Side-chain swaps in a minibinder against an Ideonella DUF779 protein

The target was a DUF779 domain-containing protein from Ideonella. Its site consisted mostly of loops, several rich in glycine, together with strand residues and a short stretch of helix.

Target sequence: MTDVPRVVATEAARALLARLRAKHGEILIYQSHGCCDGSTPMAFKPTELNLGKDDLRYGEIDGTPLWMGRTQVDYTIGTQLILDVGQGSLGTFSLEDGEGQHFKTTSRAWTDQEFAWLRANPLE

Starting binder, 74 residues: GLLKELFKAHKKILKKEYPNENFSVDEDFFFYVLEQYVQIVKNRMEEKKKEVKDPEAKKLYKEFLDLFEKYLNQ

Computed backbone of the complex, before any changes:
């Protein structure tokens, strides 16, 4: 049983995802490696990205996949990734620009039980 | 340089298209996006240029795309 999700979302983030899906149909989140303050999640249509062997499907939220580069996984896997929203747009050319909010991530430490489960059930 | 010009052009577009929206555009992250997502940026701005009716807005998108093409060809 897969009871330890690697990525989860706040209600506000789920609401923004639902709005974007209503406007654009199928979408994904790509967790970019930010240059300054860490990673920035951005919404794109699947046809807008050329995902390949260097990208990993890290999880999903309400059917919306979250992807990241394989090199970024090591920075991320030590905590639960929590997709949230901040107020205002970042001007990142992503689908959420102009919606009044942007995606962001926070994290929380795994419990010992969660960590044990994750070690027994590694990402593919 | 061309990256600074692109940043200024982008901010003009945001102010024109979304005058009531708060944009917190970080310059360094903007440059990262331009370099990492070249085709997305081009396609998005071309789509927006086609969609807008206002001739002034169309001109701003054209100016951005011209600068971006120049940057990519340097």
């Amino acid at each position: 049983m897969t009871d330890v999700p690697r990525v989860v979302a706040t209600e506000a983030a789920r609401a923004l995802l639902a709005r974007l899906r209503a406007k654009h149909g199928e979408i994904l989140i790509y967790q970019s490696h930010g240059c300054c303050d860490g990673s920035t999640p951005m919404a794109f249509k699947p046809t807008e990205l050329n995902l390949g062997k260097d990208d990993l499907r890290y999880g999903e939220i309400d059917g919306t996949p979250l992807w990241m580069g394989r090199t970024q996984v090591d920075y991320t896997i030590g905590t639960q990734l929590i997709l949230d929203v901040g107020q205002g747009s970042l001007g990142t050319f992503s689908l959420e620009d102009g919606e009044g909010q942007h995606f962001k991530t926070t994290s929380r430490a795994w419990t010992d039980q969660e960590f044990a489960w994750l070690r027994a059930n590694p990402l593919e | 340089g061309l990256l600074k010009e692109l940043f200024k052009a982008h901010k003009k577009i945001l102010k024109k298209e979304y005058p009531n929206e708060n944009f917190s555009v970080d310059e360094d992250f903007f440059f990262y996006v331009l370099e990492q997502y070249v085709q997305i940026v081009k396609n998005r701005m071309e789509e927006k240029k086609k969609e807008v009716k206002d001739p002034e807005a169309k001109k701003l998108y054209k100016e951005f795309l011209d600068l971006f093409e120049k940057y990519l060809n340097q």

All complex structures, and the binding effects judged from them, were computed rather than measured. Each mutant was made from the running best, initially the starting binder, and compared with it. Swaps were carried forward only where stated.

1. Phe29→Trp enlarged a residue in binder helix 2 that lay against target Thr40, Met42 and Thr92. The mutant ranked lower. Tryptophan kept only the Thr40 contact, suggesting that its larger ring fitted this patch less well.

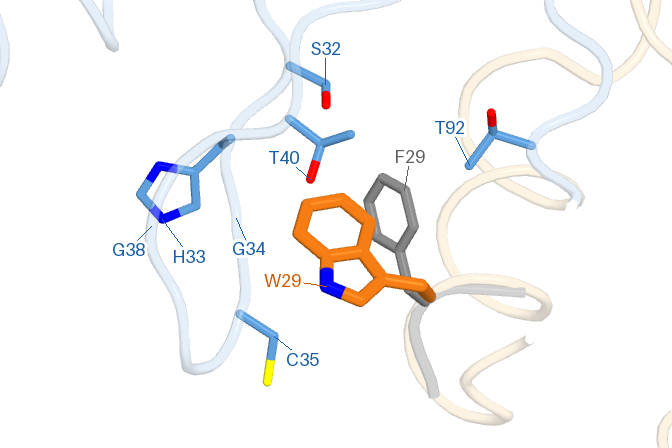
Phe29→Trp, with the old side chain in gray, the new one in orange and target residues, including Cys35, Thr40 and Thr92, in blue. Dashes in these pictures mark polar contacts in a single prediction; the description keeps to bonds found in a majority of the models.

2. Phe64→Trp changed a helix 4 residue that touched target Phe93. The predicted effect was negative. Tryptophan still met Phe93, and some packing appeared elsewhere, but binder His10 and Asn22 lost hydrogen bonds to the target backbone at Gly91 and Ser89. The extra bulk may have shifted the binder along that loop.

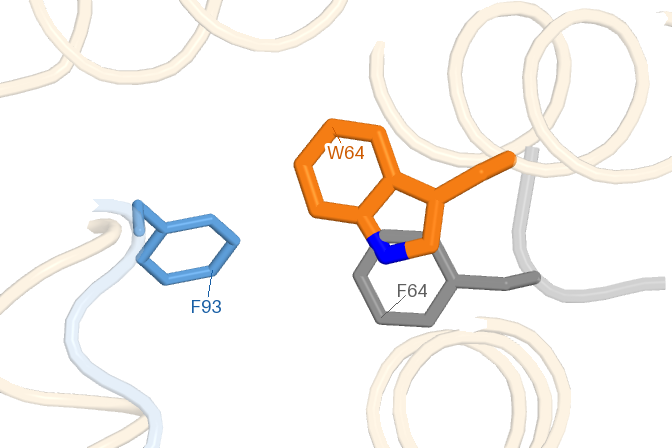
Phe64→Trp beside target Phe93.

3. Val41→Phe, in helix 3, put a ring at another position facing target Phe93. This mutant was a poorer predicted binder. The Phe93 contact survived, but despite new packing elsewhere, binder Glu21, Asn22 and Ser24 lost their hydrogen bonds to the backbone of target Ser89. Crowding near Phe93 probably disturbed the pairing of the two backbones.

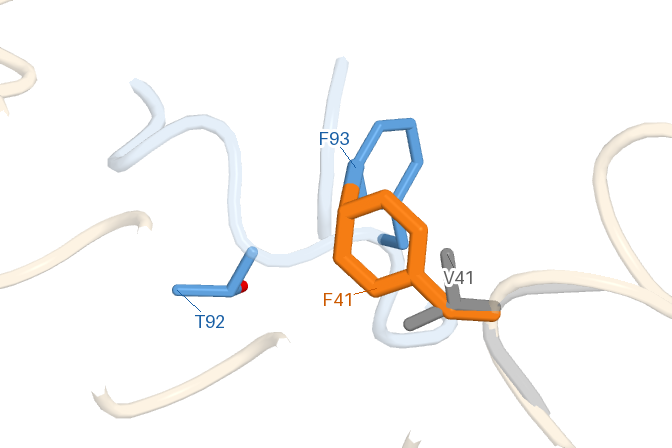
Val41→Phe with target Thr92 and Phe93.

4. His10→Phe in helix 1 was combined with Ser24→Tyr in the following loop. The histidine had touched target Phe93 and hydrogen-bonded to the Gly91 backbone, while the serine had paired backbone to backbone with target Ser89. The mutant scored above the starting binder and became the running best. Binder Phe10 rested on target Gly91 and Phe93, and Tyr24 kept the pairing while covering target Gly88, although binder Glu21 lost its bonds to Ser89. Glycine leaves the backbone accessible to a flat ring, which may explain the gain, but neither swap was tested alone.

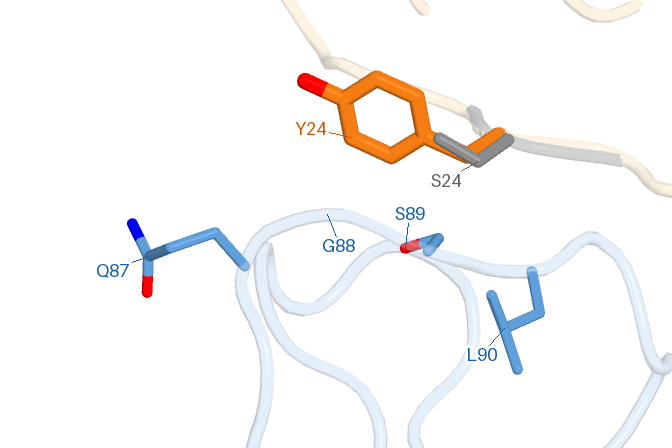
Ser24→Tyr with target Gln87, Gly88, Ser89 and Leu90.

5. Phe29→Glu replaced a ring that now touched target Thr40 and Thr92 with an acidic side chain. By the model, the mutant was more likely to bind, and the swap was kept. Glutamate lay against target Cys35 and hydrogen-bonded to its backbone, while binder Tyr37 gained a hydrogen bond to target Ser32. A carboxylate can accept a bond from an exposed loop amide, which neither phenylalanine nor tryptophan could offer in the same way, so polarity probably mattered more here than bulk.

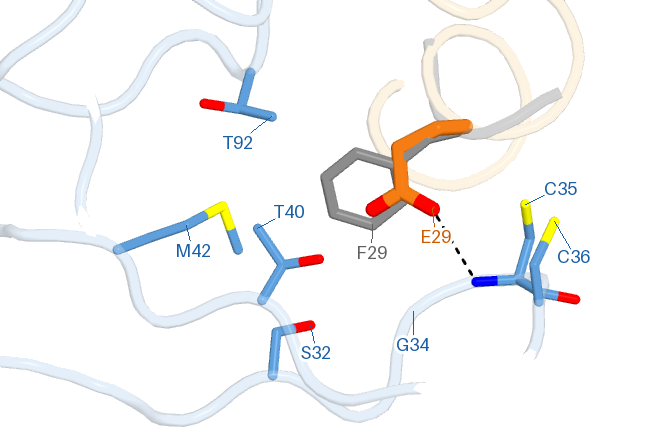
Phe29→Glu among target residues including Cys35, Thr40, Met42 and Thr92.

6. Gln39→Arg altered a helix 3 residue with no consistent target partner. The mutant scored below the running best. Arginine formed hydrogen bonds to target Asn50 and the Glu48 backbone, so the contacts did not explain the decline.

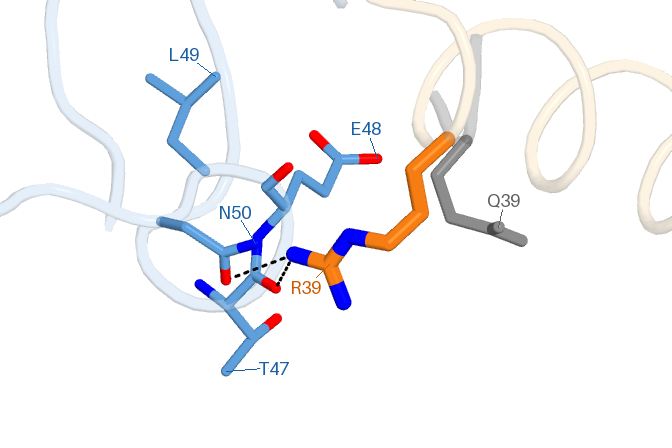
Gln39→Arg with target Thr47, Glu48, Leu49 and Asn50.

7. Tyr24→Gly and Ile40→Ala trimmed two binder residues. The tyrosine had contacted target Gly88 and Ser89, and the isoleucine, in helix 3, had touched target Phe44, Glu48 and Leu49. The predicted effect was strongly negative. Glycine only grazed the target loop, alanine no longer reached Leu49, and binder Asn22 and Tyr37 lost their hydrogen bonds to the target. A more flexible binder loop may have contributed, though this mutant could not separate the two swaps.

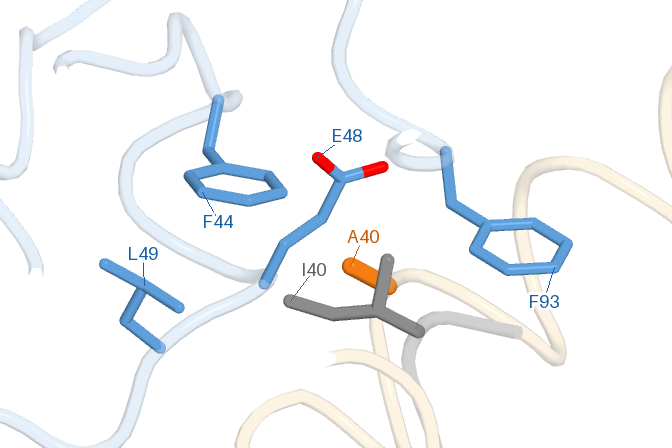
Ile40→Ala with target Phe44, Glu48, Leu49 and Phe93.

8. Tyr18→Leu changed a loop residue resting on target Gly98. It came with Arg44→Met in helix 3, where arginine had formed a salt bridge with target Glu48 and a hydrogen bond to the Phe93 backbone. The mutant ranked far lower. It could not be placed reliably on the target, leaving its contacts unknown. Methionine's inability to replace arginine's polar interactions was a plausible cause, but the loss of the tyrosine could also have mattered.

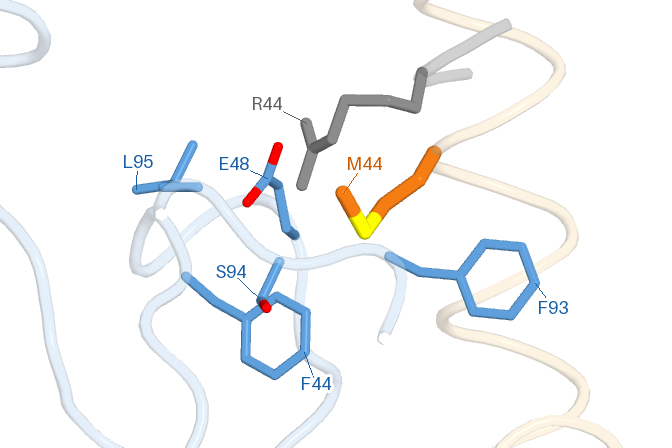
Arg44→Met with target Phe44, Glu48, Phe93, Ser94 and Leu95.

9. Tyr24→Thr and Tyr32→Gly removed the loop ring covering target Gly88 and a helix 2 ring covering target Gly34 and Cys35. The result was a much poorer predicted binder. Threonine preserved the backbone bond to target Ser89, but glycine made no lasting contact, and binder Phe23 left target Gly98. Lost aromatic cover, or glycine's tendency to destabilize helices, could have been responsible.

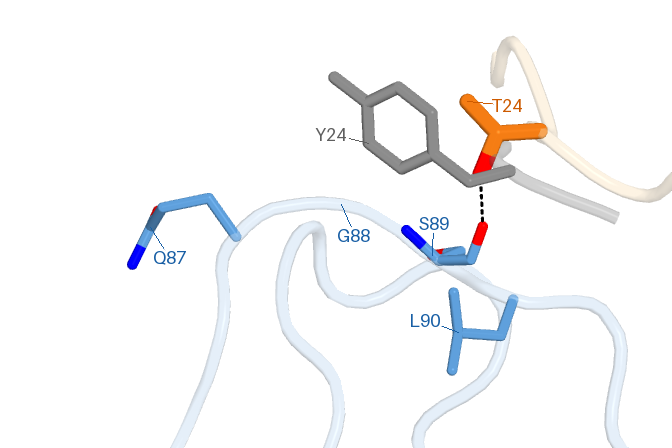
Tyr24→Thr alongside target Gln87, Gly88, Ser89 and Leu90.

10. Phe30→His, at a helix 2 position touching target Phe93, was paired with Arg44→Phe, at the position bonded to target Glu48 and the Phe93 backbone. The model made this mutant far less likely to bind. No dependable arrangement of the complex emerged. As in mutant 8, arginine's charge and hydrogen bonding were gone, although a more polar ring beside Phe93 may also have been costly.

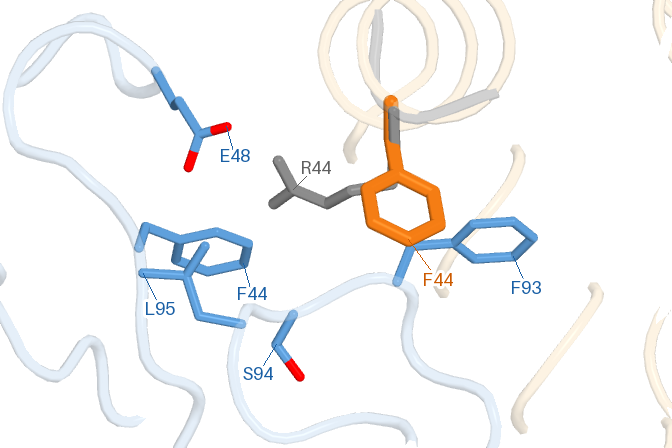
Arg44→Phe, with the mutant laid onto the earlier design's pose, near target Phe44, Glu48 and Phe93.

11. Met45→Ile exchanged one hydrophobic residue for another where helix 3 met target Phe93. The mutant scored far below the running best. Isoleucine still touched Phe93, and binder Arg44 gained a contact with target Leu95, so the contacts gave no clear reason. Possibly a stiff, β-branched side chain suited this helical position less well than flexible methionine.

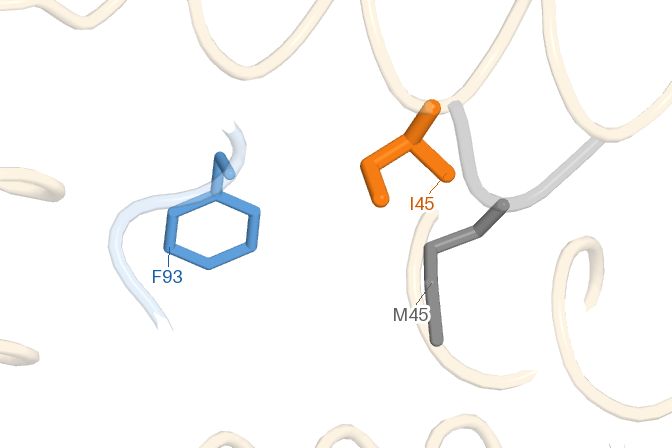
Met45→Ile beside target Phe93.

12. Glu21→Ile was made together with Ile40→Ala. The loop glutamate had only brushed target Gly98 and Gly100, whereas binder Ile40 sat against target Phe44, Glu48 and Leu49. The predicted effect was positive, and both swaps entered the running best. The new Ile21 settled on Gly98, Ala40 retained Phe44 and Glu48, and binder Gln39 and Asn43 gained contacts with Glu48, including a hydrogen bond from Asn43. Alanine may have let helix 3 approach more closely, though the credit could not be divided. Its acceptance here pointed to Tyr24→Gly as the main liability in mutant 7.

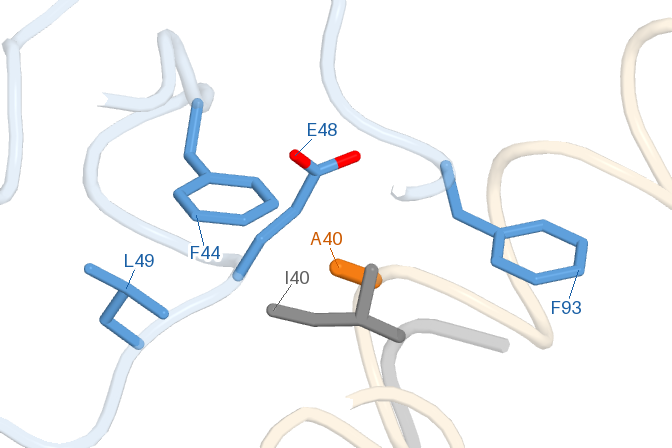
Ile40→Ala near target Phe44, Glu48, Leu49 and Phe93.

13. Val33→Gln changed a helix 2 residue lying on target Thr92 and Phe93, and Gln39→Arg changed one that now touched target Glu48. The pair ranked far lower. Glutamine kept only Phe93, while arginine stayed against Glu48 and bonded to target Asn50 and the Thr47 backbone. Binder Tyr18, Asn22 and Phe23 lost contacts, and binder Arg44 came close to the like-charged target Lys45. A polar group in the hydrophobic cluster may have displaced the binder, but Gln39→Arg had also been unfavorable alone.

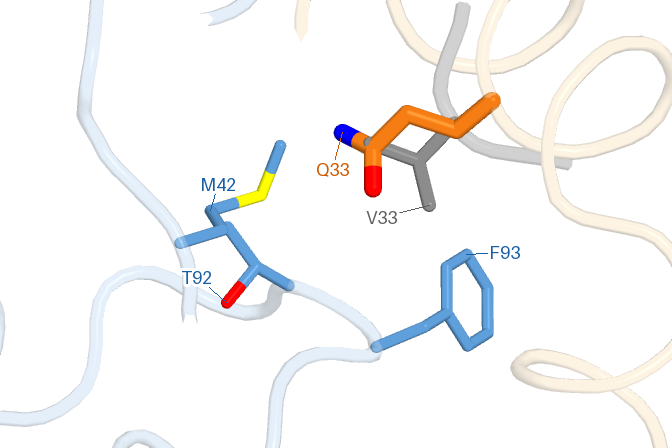
Val33→Gln with target Met42, Thr92 and Phe93.

14. Tyr24→Gly, this time alone, removed the ring over target Gly88 from a residue whose backbone paired with target Ser89. The mutant was a far poorer predicted binder. Glycine held no stable contact, and the losses spread to binder Tyr18, Asn22 and Phe23. Serine, threonine and tyrosine had all supported the pairing, so glycine probably left the loop too flexible to stay in register.

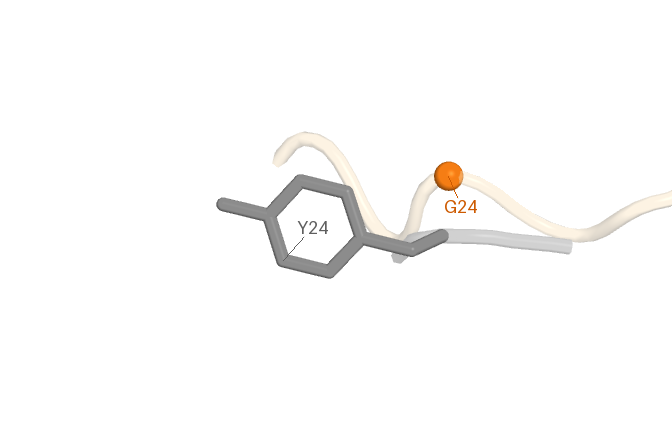
Tyr24→Gly, with the old binder laid onto the new pose.

15. Phe30→Trp enlarged a residue touching target Phe93. Alongside it, Tyr37→Lys replaced a loop residue that hydrogen-bonded to target Ser32 and nestled against target Met42, Phe44 and Leu49. The predicted effect was large and negative. The binder's placement was too uncertain to assign contacts. Crowding at Phe93, a charge on a hydrophobic patch, or both could account for this.

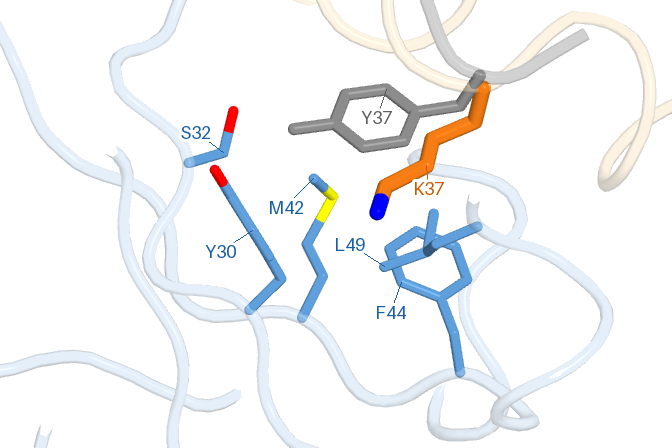
Tyr37→Lys, with the mutant laid onto the earlier design's pose, near target Ser32, Met42, Phe44 and Leu49.

16. Val33→Gln, at the position on target Thr92 and Phe93, was combined with Lys48→Tyr, at a helix 3 position lacking any regular target contact. This mutant ranked lower. Glutamine kept both partners and bonded to the Thr92 backbone, and tyrosine touched target Gly98 and bonded to its backbone. However, binder Phe10, Tyr18 and Asn22 lost contacts, and binder Arg44 again neared target Lys45. The resemblance to mutant 13 implicated the shared glutamine without isolating it.

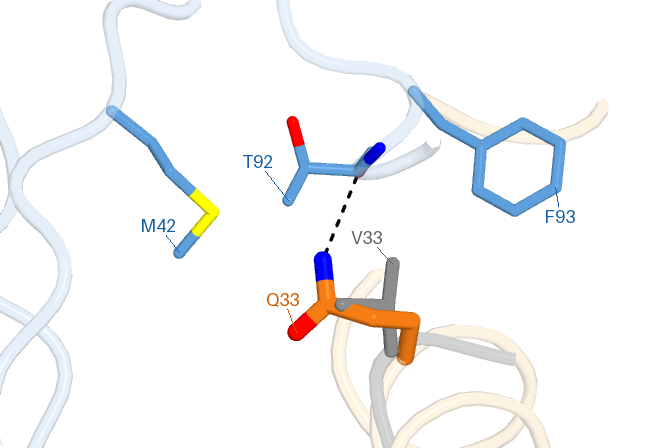
Val33→Gln near target Met42, Thr92 and Phe93.

The overall best was mutant 12, which carried His10→Phe, Glu21→Ile, Ser24→Tyr, Phe29→Glu and Ile40→Ala. It ranked far higher than the starting binder, and its interface was predicted with confidence.

Final sequence: GLLKELFKAFKKILKKEYPNINFYVDEDEFFYVLEQYVQAVKNRMEEKKKEVKDPEAKKLYKEFLDLFEKYLNQ

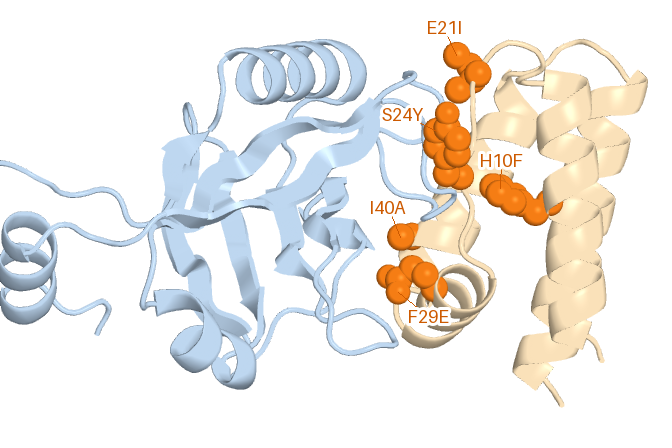
The whole final complex, with the target in pale blue, the binder in pale orange and the side chains that differ from the start as orange spheres.

The predictions favored a binder that surrounded target Phe93 with hydrophobic side chains, here Phe10, Phe30, Val33, Leu34, Val41, Met45 and Phe64. They also favored backbone pairing of binder Asn22 and Tyr24 with target Ser89, and aromatic or hydrophobic cover of the target's loop glycines from binder positions 10, 18, 21, 23, 24 and 32. The preferred polar anchors were binder Glu29 on the target Cys35 backbone, binder Tyr37 between target Ser32 and the adjacent hydrophobic patch, and binder Arg44 bridging target Glu48 and the Phe93 backbone, although the last two were changed only in double mutants. Alanine sufficed at binder position 40 when accompanied by Ile21.

The predictions disfavored larger side chains at binder positions 29, 41 and 64, isoleucine at 45, glycine at 24, arginine at 39 and, less certainly, glutamine at 33. Added contacts did not rescue any mutant that lost backbone pairing with target Ser89.